# Design review: a nanobody against a Rhizophagus TLDc domain-containing protein

The starting design was a 120-residue nanobody, modelled with all three binding loops (CDRs) against a loop-rich face of a TLDc domain-containing protein from Rhizophagus.

Target sequence: MFADCIDKSLKMIPYKFNLIFRASRDGNTAETFYNKCNNKGATIIVVKIKGTNQLVGGYNPLDWDGGPIFKNTRNSFIFIFNDYRNINTGKIGRVTDASHAVGCNPYWGPIFGNGNDIARHPDYGWRSKPKSFPNLNIPKSFEIDDYEAFQVVKNRF

Starting design: QVQLQESGGGLVQPGGSLRLSCAASGSIFRRNEMGWYRQTPGNQRELVATIATNGYTRYADSLKGRFTISRENAENTVYLQMNSLKPEDTAIYYCKYTVIYDDPGFSNYWGQGTQVTVSS

A model of the two together, with the target as the first chain:
């Protein structure tokens, strides 16, 4: 799956990536996301943009909890692959506004950034408005084929 | 502006039950979360349970099975059913109302708190 591509691009070796949520499998609501992803530690969210080969997403090093809350971290990032079949098309942007790095909201689901840098609006669908992360030229509004969450598990000694 | 009216606290024996209620009035938003937090002297407020208008609930892990949250959206009222009460449940219970805006912001409003005392 895409996990190996993300891991190499993000230099997160030695980590393992476990699929814990897929919207097409588990349901495409904020509630189903939090039921699967709450309290699972660090996760990567991957979103496939409909009608393209683009993937967008983000890394949350903290627990999801359903919110409403914004959580502080300097270790979150977002990414885009303009063509998921070619890892070299990837761009990564580390959070610049740490106090609004990730958000939890029972109506929105997962939120990256205070400007909805990547989020699904409950009325208007998926959108990107750069504010807390660098502008990676993610489409401002898009429909998706699917999105997934992967638990990131650190090897411990 | 949101006003919160709490009721249902009081003194109860160990093993007993209480039902807290909290009604919200004023500037009510269609997307909101209501719930309960509790506080003992010298400690931070801790989550008890919350419920959003879409039915999404959260519970403190230690309280699952004994406490049940529910709400009536038409009356903007949240209820906490507390069963099998223990002396450790003695605390001030605060109603919380969270407005959820269309620009993923939110605002919190707190009640004055209601005392729950579990002792013989």
């Amino acid at each position: 799956m895409f996990a190996d591509c993300i891991d190499k691009s993000l230099k997160m070796i030695p980590y393992k990536f476990n699929l814990i949520f897929r919207a097409s499998r588990d349901g495409n609501t904020a509630e189903t996301f939090y039921n699967k992803c709450n309290n699972k530690g660090a996760t990567i969210i991957v979103v496939k943009i409909k009608g393209t080969n683009q993937l967008v997403g983000g890394y949350n090093p903290l627990d999801w909890d359903g919110g409403p809350i914004f959580k502080n971290t300097r270790n979150s990032f977002i990414f885009i692959f303009n063509d998921y079949r070619n890892i070299n098309t990837g761009k990564i942007g580390r959070v610049t506004d740490a106090s609004h790095a990730v958000g939890c909201n029972p109506y929105w689901g997962p939120i990256f950034g205070n400007g909805n840098d990547i989020a699904r609006h409950p009325d208007y669908g998926w959108r990107s408005k750069p504010k807390s992360f660098p502008n990676l030229n993610i489409p401002k509004s898009f429909e998706i084929d699917d999105y997934e969450a992967f638990q990131v598990v650190k090897n411990r000694f | 502006q949101v006003q919160l009216q709490e009721s249902g606290g009081g003194l109860v024996q160990p093993g007993g039950s209480l039902r807290l209620s909290c009604a919200a009035s004023g500037s009510i938003f269609r997307r909101n979360e209501m719930g309960w937090y509790r506080q003992t002297p010298g400690n931070q407020r801790e989550l008890v349970a919350t419920i959003a208008t879409n039915g999404y609930t959260r519970y403190a892990d230690s309280l699952k099975g004994r406490f049940t949250i529910s709400r009536e959206n038409a009356e903007n009222t949240v209820y906490l059913q507390m069963n099998s009460l223990k002396p450790e449940d003695t605390a001030i219970y605060y109603c919380k109302y969270t407005v959820i805006y269309d620009d993923p912001g939110f605002s919190n409003y707190w009640g004055q708190g209601t005392q729950v005392t579990v002792s013989s």

CDR1 lay against target Y107, P122 and D123. CDR2 reached from target P106 and Y107 to G66, G67 and the helical E31 and Y34. CDR3 covered target P68, I69 and W108 and extended to H121.

Every structure and binding outcome here came from computation, not experiment. Numbering is sequential along each chain rather than by an antibody scheme, and residues are the binder's unless introduced as the target's.

## Round 1: R31A, Y56D, I100T

R31 formed a salt bridge with target D123, Y56 rested on target E31, Y34, G66 and P106, and I100 touched target P68, P106 and Y107. The swaps brought a large predicted loss. No reliable pose emerged, plausibly because three well-connected side chains shrank together.

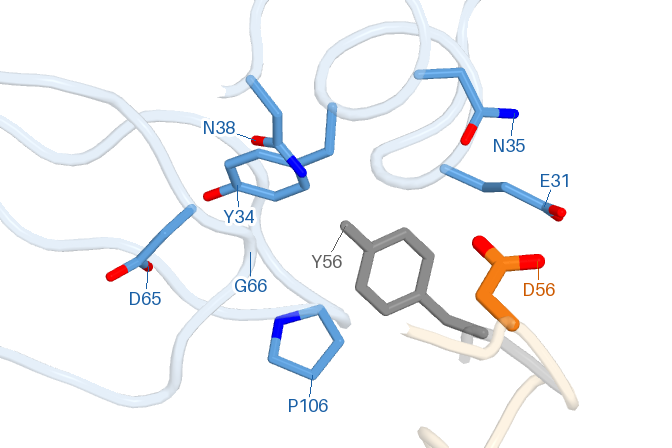
Y56D overlaid on the earlier pose near target E31, Y34 and P106, with the old side chain gray, the new one orange and target residues blue. In every panel, a dashed line is a polar contact in that particular model; the text goes by what most predictions agree on, which may be fewer bonds.

## Round 2: N32F, E33T

N32 made a backbone hydrogen bond to target Y107, while E33 grazed target G67, P68 and P106. The predicted loss was large. The variant could not be placed with confidence; perhaps phenylalanine was too bulky here.

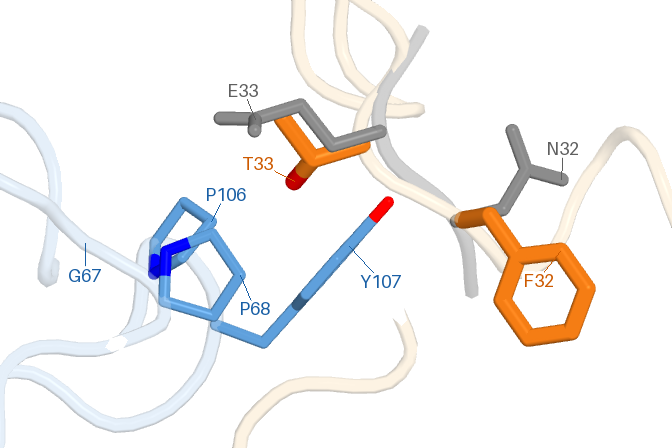
E33T and N32F overlaid on the earlier pose near target P68, P106 and Y107.

## Round 3: D102G, P104G, F106S

D102 made a backbone hydrogen bond to target H121, P104 touched target W108, I111 and N116, and F106 covered target P68 and I69. A large predicted loss followed. The pose changed and none of the new residues held a contact, suggesting that CDR3 had lost needed bulk and stiffness.

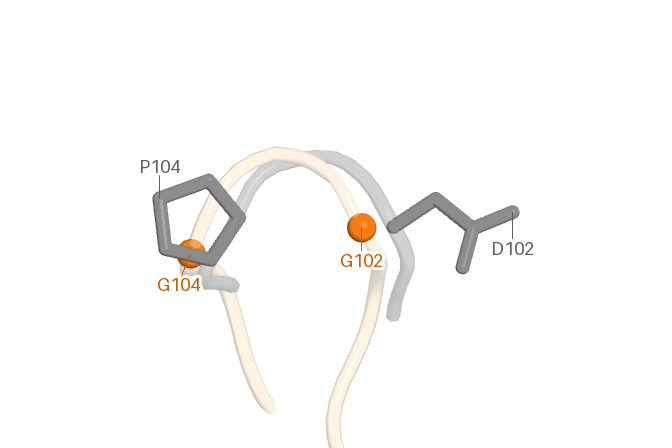
P104G and D102G, with the old binder overlaid on the new pose.

## Round 4: R30K, Y56F

R30 formed a salt bridge with target D123, and Y56, besides its packing, hydrogen-bonded to target N38. The pair gave a predicted gain and became the current lead. F56 kept the ring contacts without that bond, and K30 had no stable partner in this model. The hydroxyl seemed dispensable, but the contacts did not explain the gain.

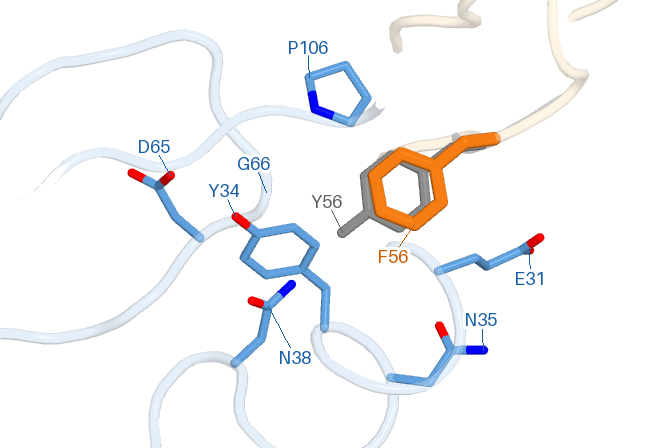
Y56F among target E31, Y34, N38, G66 and P106.

## Round 5: R31Y, R58Y, D102G

R31 engaged target Y107, P122 and D123, R58 bonded to the backbone of target G67, and D102 bonded to target H121. The result was a large predicted loss. No dependable pose remained, possibly because two arginines had left an area bearing acidic residues.

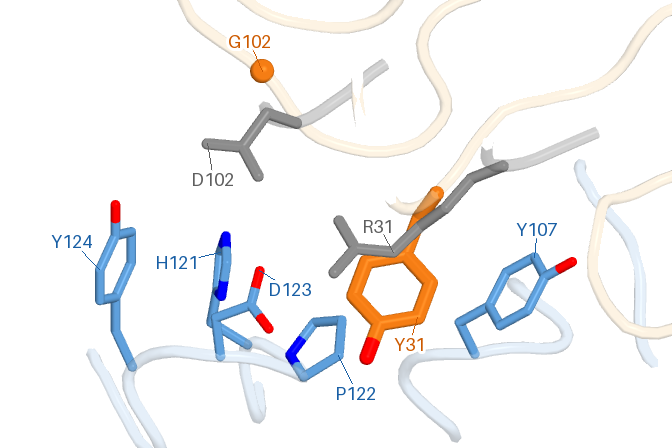
R31Y and D102G near target Y107, H121 and D123.

## Round 6: Y101Q, D102N

Y101 only brushed target W108, while D102 hydrogen-bonded to target H121 close to the like charge of target D123. This produced a steep predicted loss. Placement became uncertain, so any relief of repulsion apparently mattered less than losing the acid, the ring or both.

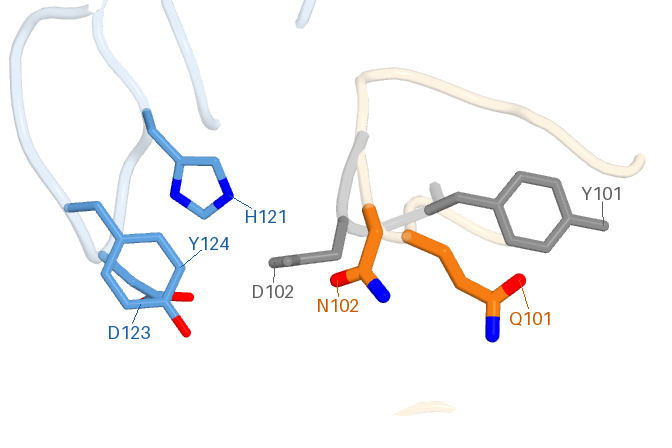
D102N and Y101Q near target H121, D123 and Y124.

## Round 7: T53I, P104A, G105N

T53 hydrogen-bonded to target Y107, P104 touched target W108 and I111, and G105 had no regular partner. A predicted gain carried all three swaps into the current lead. I53 kept the backbone bond, A104 stayed on target W108, and the binder's N105 bonded to target N114. R31 and I100 also reached target W108, though F106 left target F70. The added contacts may have helped, but no swap was isolated.

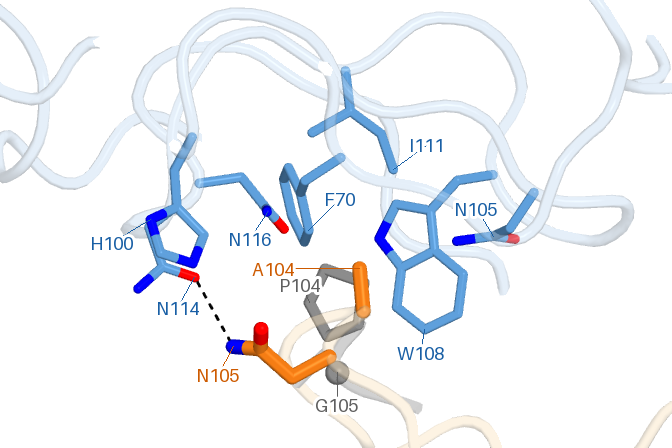
P104A and G105N near target W108, I111 and N114.

## Round 8: K30R, A104P

In the current lead, K30 now formed a salt bridge with target D123, and A104 touched target W108. Restoring both starting residues caused a large predicted loss, with no trustworthy pose. Both had been tolerated earlier, so context probably mattered: proline may have needed the flexible glycine formerly beside it.

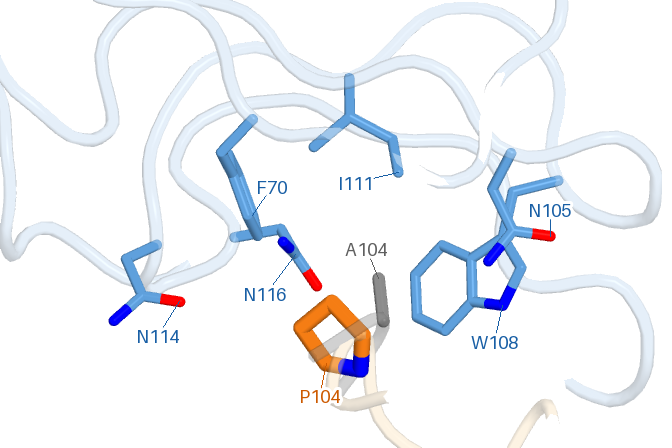
A104P near target W108, I111 and N114.

## Round 9: R58F, N105G

R58 lay against target G66 and G67, and the binder's N105 bonded to target N114. The variant suffered a large predicted loss. F58 merely skimmed target N38 and D65, G105 held nothing, and R31 and I100 left target W108. Removing either polar side chain could have contributed.

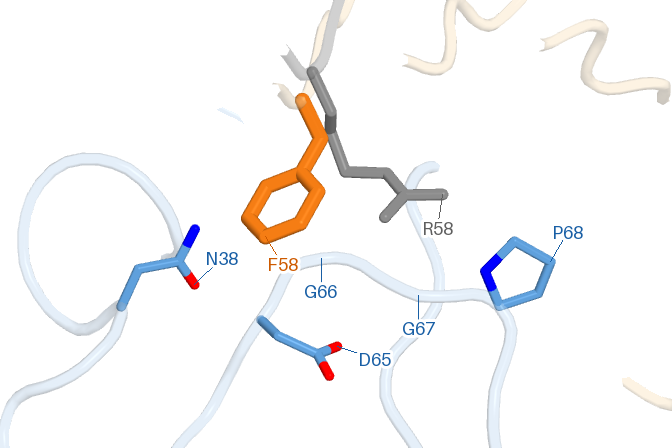
R58F near target N38, D65, G66 and G67.

## Round 10: F56A, R58Y

F56 covered target E31, Y34, G66 and P106, while R58 touched target G66 and G67. The predicted loss was severe. Neither replacement kept a stable contact, and N54 lost target P106 and Y107, suggesting that CDR2 had loosened more widely.

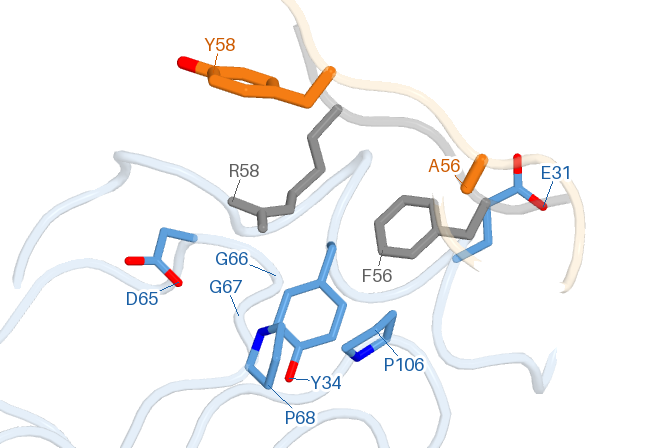
F56A and R58Y near target Y34, G66, G67 and P106.

## Round 11: N32Q, A104S, F106L

N32 made its backbone bond to target Y107, A104 touched target W108, and F106 covered target P68 and I69. The round ended in a predicted loss. Those contacts all survived, and S104 added a hydrogen bond to target N116, so the contacts left the result unexplained.

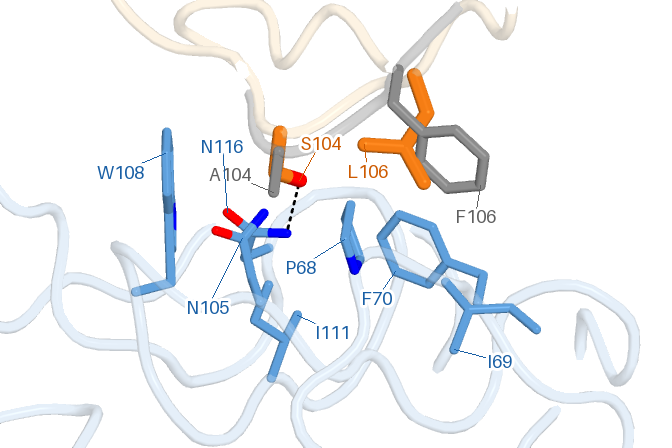
A104S and F106L near target P68, I69, W108 and N116.

## Round 12: T98M, A104Y, F106T

T98 and F106 both leaned on target P68, and A104 sat against target W108. Together the swaps gave a large predicted loss. No convincing pose was found; crowding at 98 or 104, or the missing ring at 106, might have been responsible.

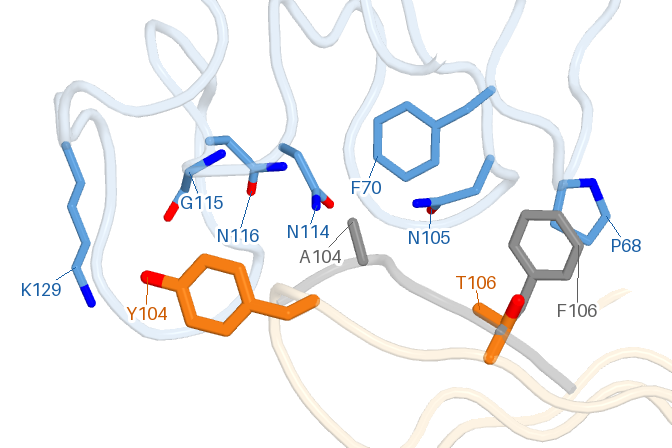
A104Y and F106T overlaid on the earlier pose near target P68, F70 and N116.

## Round 13: F29P, E33V, D102E

F29 had no lasting contact, E33 touched target P68, and D102 bonded to target H121. A predicted gain made this the current lead. P29 remained unengaged, V33 touched target P68 and P106, and E102 kept the same bonds. R58 gained target D65, while R31, N54 and I100 each shed a contact. Valine plausibly suited the nonpolar proline rings better than glutamate, though its share could not be separated.

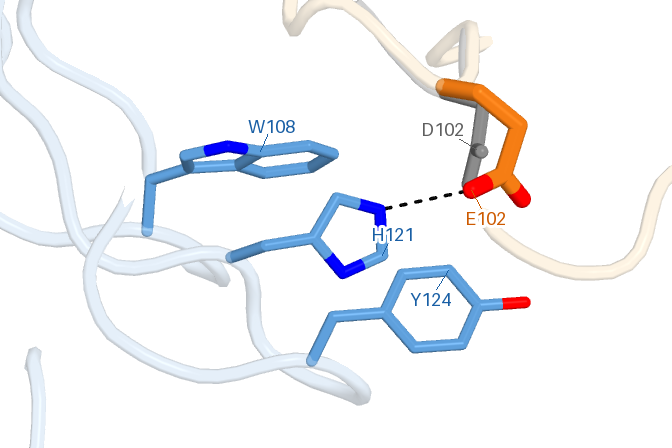
D102E near target W108, H121 and Y124.

## Round 14: R31V, Y101W

R31 lay along target Y107 and P122 and paired with target D123, while Y101 grazed target W108. A large predicted loss resulted. V31 kept only target Y107, W101 remained peripheral, and K30 also lost its salt bridge. Leaving target D123 without these positive partners was a likely cost.

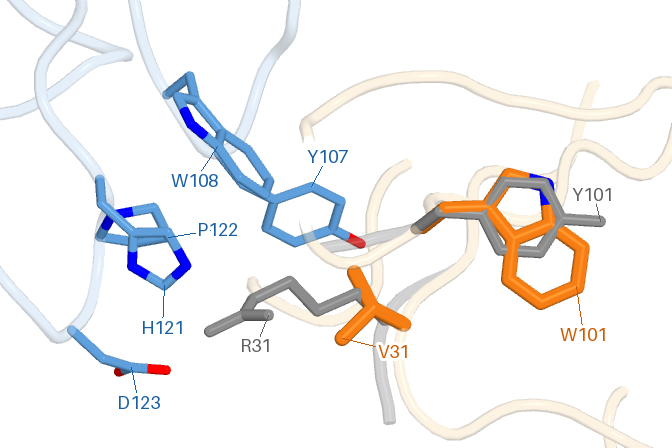
R31V and Y101W near target Y107, W108, P122 and D123.

## Round 15: R58F, F106H

R58 formed a salt bridge with target D65 and bonded to the target backbone at D65 and G67. F106 covered target P68, I69 and F70. The swaps led to a heavy predicted loss. F58 only rested against target D65, and H106 lost target F70. Phenylalanine cannot supply arginine's charge or hydrogen bonds, which probably contributed.

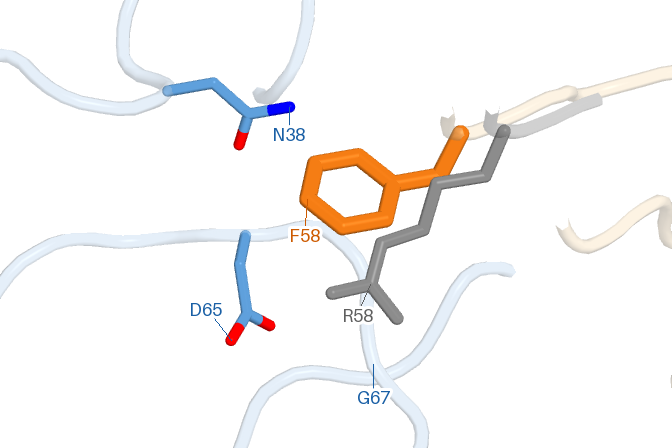
R58F near target N38, D65 and G67.

## Round 16: E102D, A104G

E102 bonded to target H121, and A104 touched target W108. Shortening both brought a predicted loss. D102 retained the bonds, but G104 only brushed the target's F70, N105 and W108. The missing methyl may have cost packing or loop stability, though the shorter acid could also have mattered.

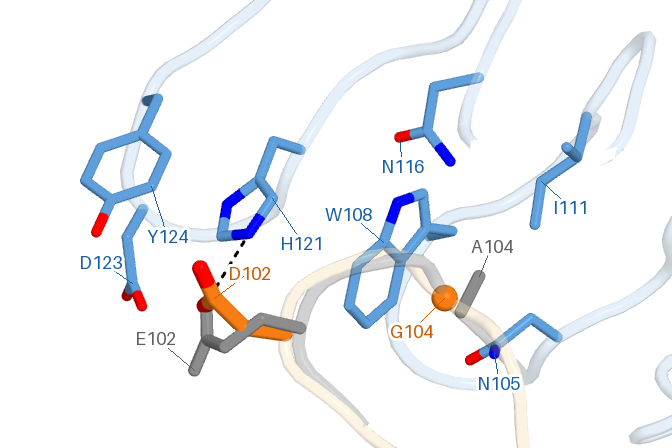
E102D and A104G near target W108, H121 and D123.

## Round 17: N54I, I100A, F106L

N54 touched target Y107, I100 spanned target P68, Y107 and W108, and F106 covered target P68, I69 and F70. The outcome was a large predicted loss. I54 kept its contact, but A100 scarcely reached the target, L106 lost target F70, and the K30 salt bridge disappeared. Reduced nonpolar bulk in CDR3 was a plausible cause.

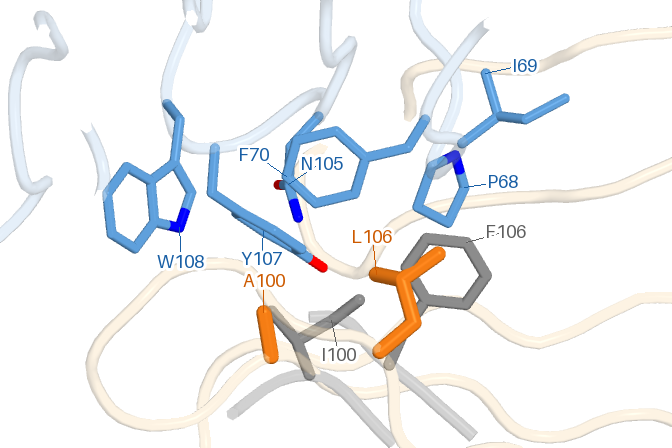
F106L and I100A near target P68, F70, Y107 and W108.

## The final design and what the target wants

The best design came from round 13 and showed a large predicted gain over the start, with a confidently modelled interface. It carried F29P, R30K, E33V, T53I, Y56F, D102E, P104A and G105N.

Final design: QVQLQESGGGLVQPGGSLRLSCAASGSIPKRNVMGWYRQTPGNQRELVATIAINGFTRYADSLKGRFTISRENAENTVYLQMNSLKPEDTAIYYCKYTVIYEDANFSNYWGQGTQVTVSS

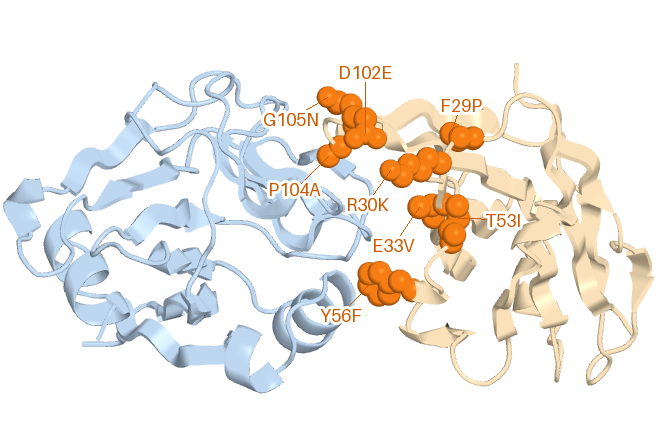
The final complex, with the target pale blue, the binder pale orange and side chains that differ from the start as orange spheres.

Because swaps always came in groups, single-position preferences remain inferences. The predictions favored a nonpolar center over target P68, P106, Y107 and W108: valine at 33, isoleucine at 100, a small alanine at 104 and phenylalanine at 106. They also favored an aromatic ring at 56 against target Y34 and P106.

Around that center, they favored positive residues at 30 and 31 facing target D123, and arginine at 58 facing target D65. An acid at 102 was preferred beside target H121 despite the nearby like charge, as was asparagine at 105 beside target N114. Positions 32 and 53 held target Y107 through backbone bonds.

The predictions argued against replacing R31, putting aromatics at 58, shrinking 56, 100 or 106, neutralizing 102, or assuming that a residue tolerated earlier would still fit after its neighbors changed.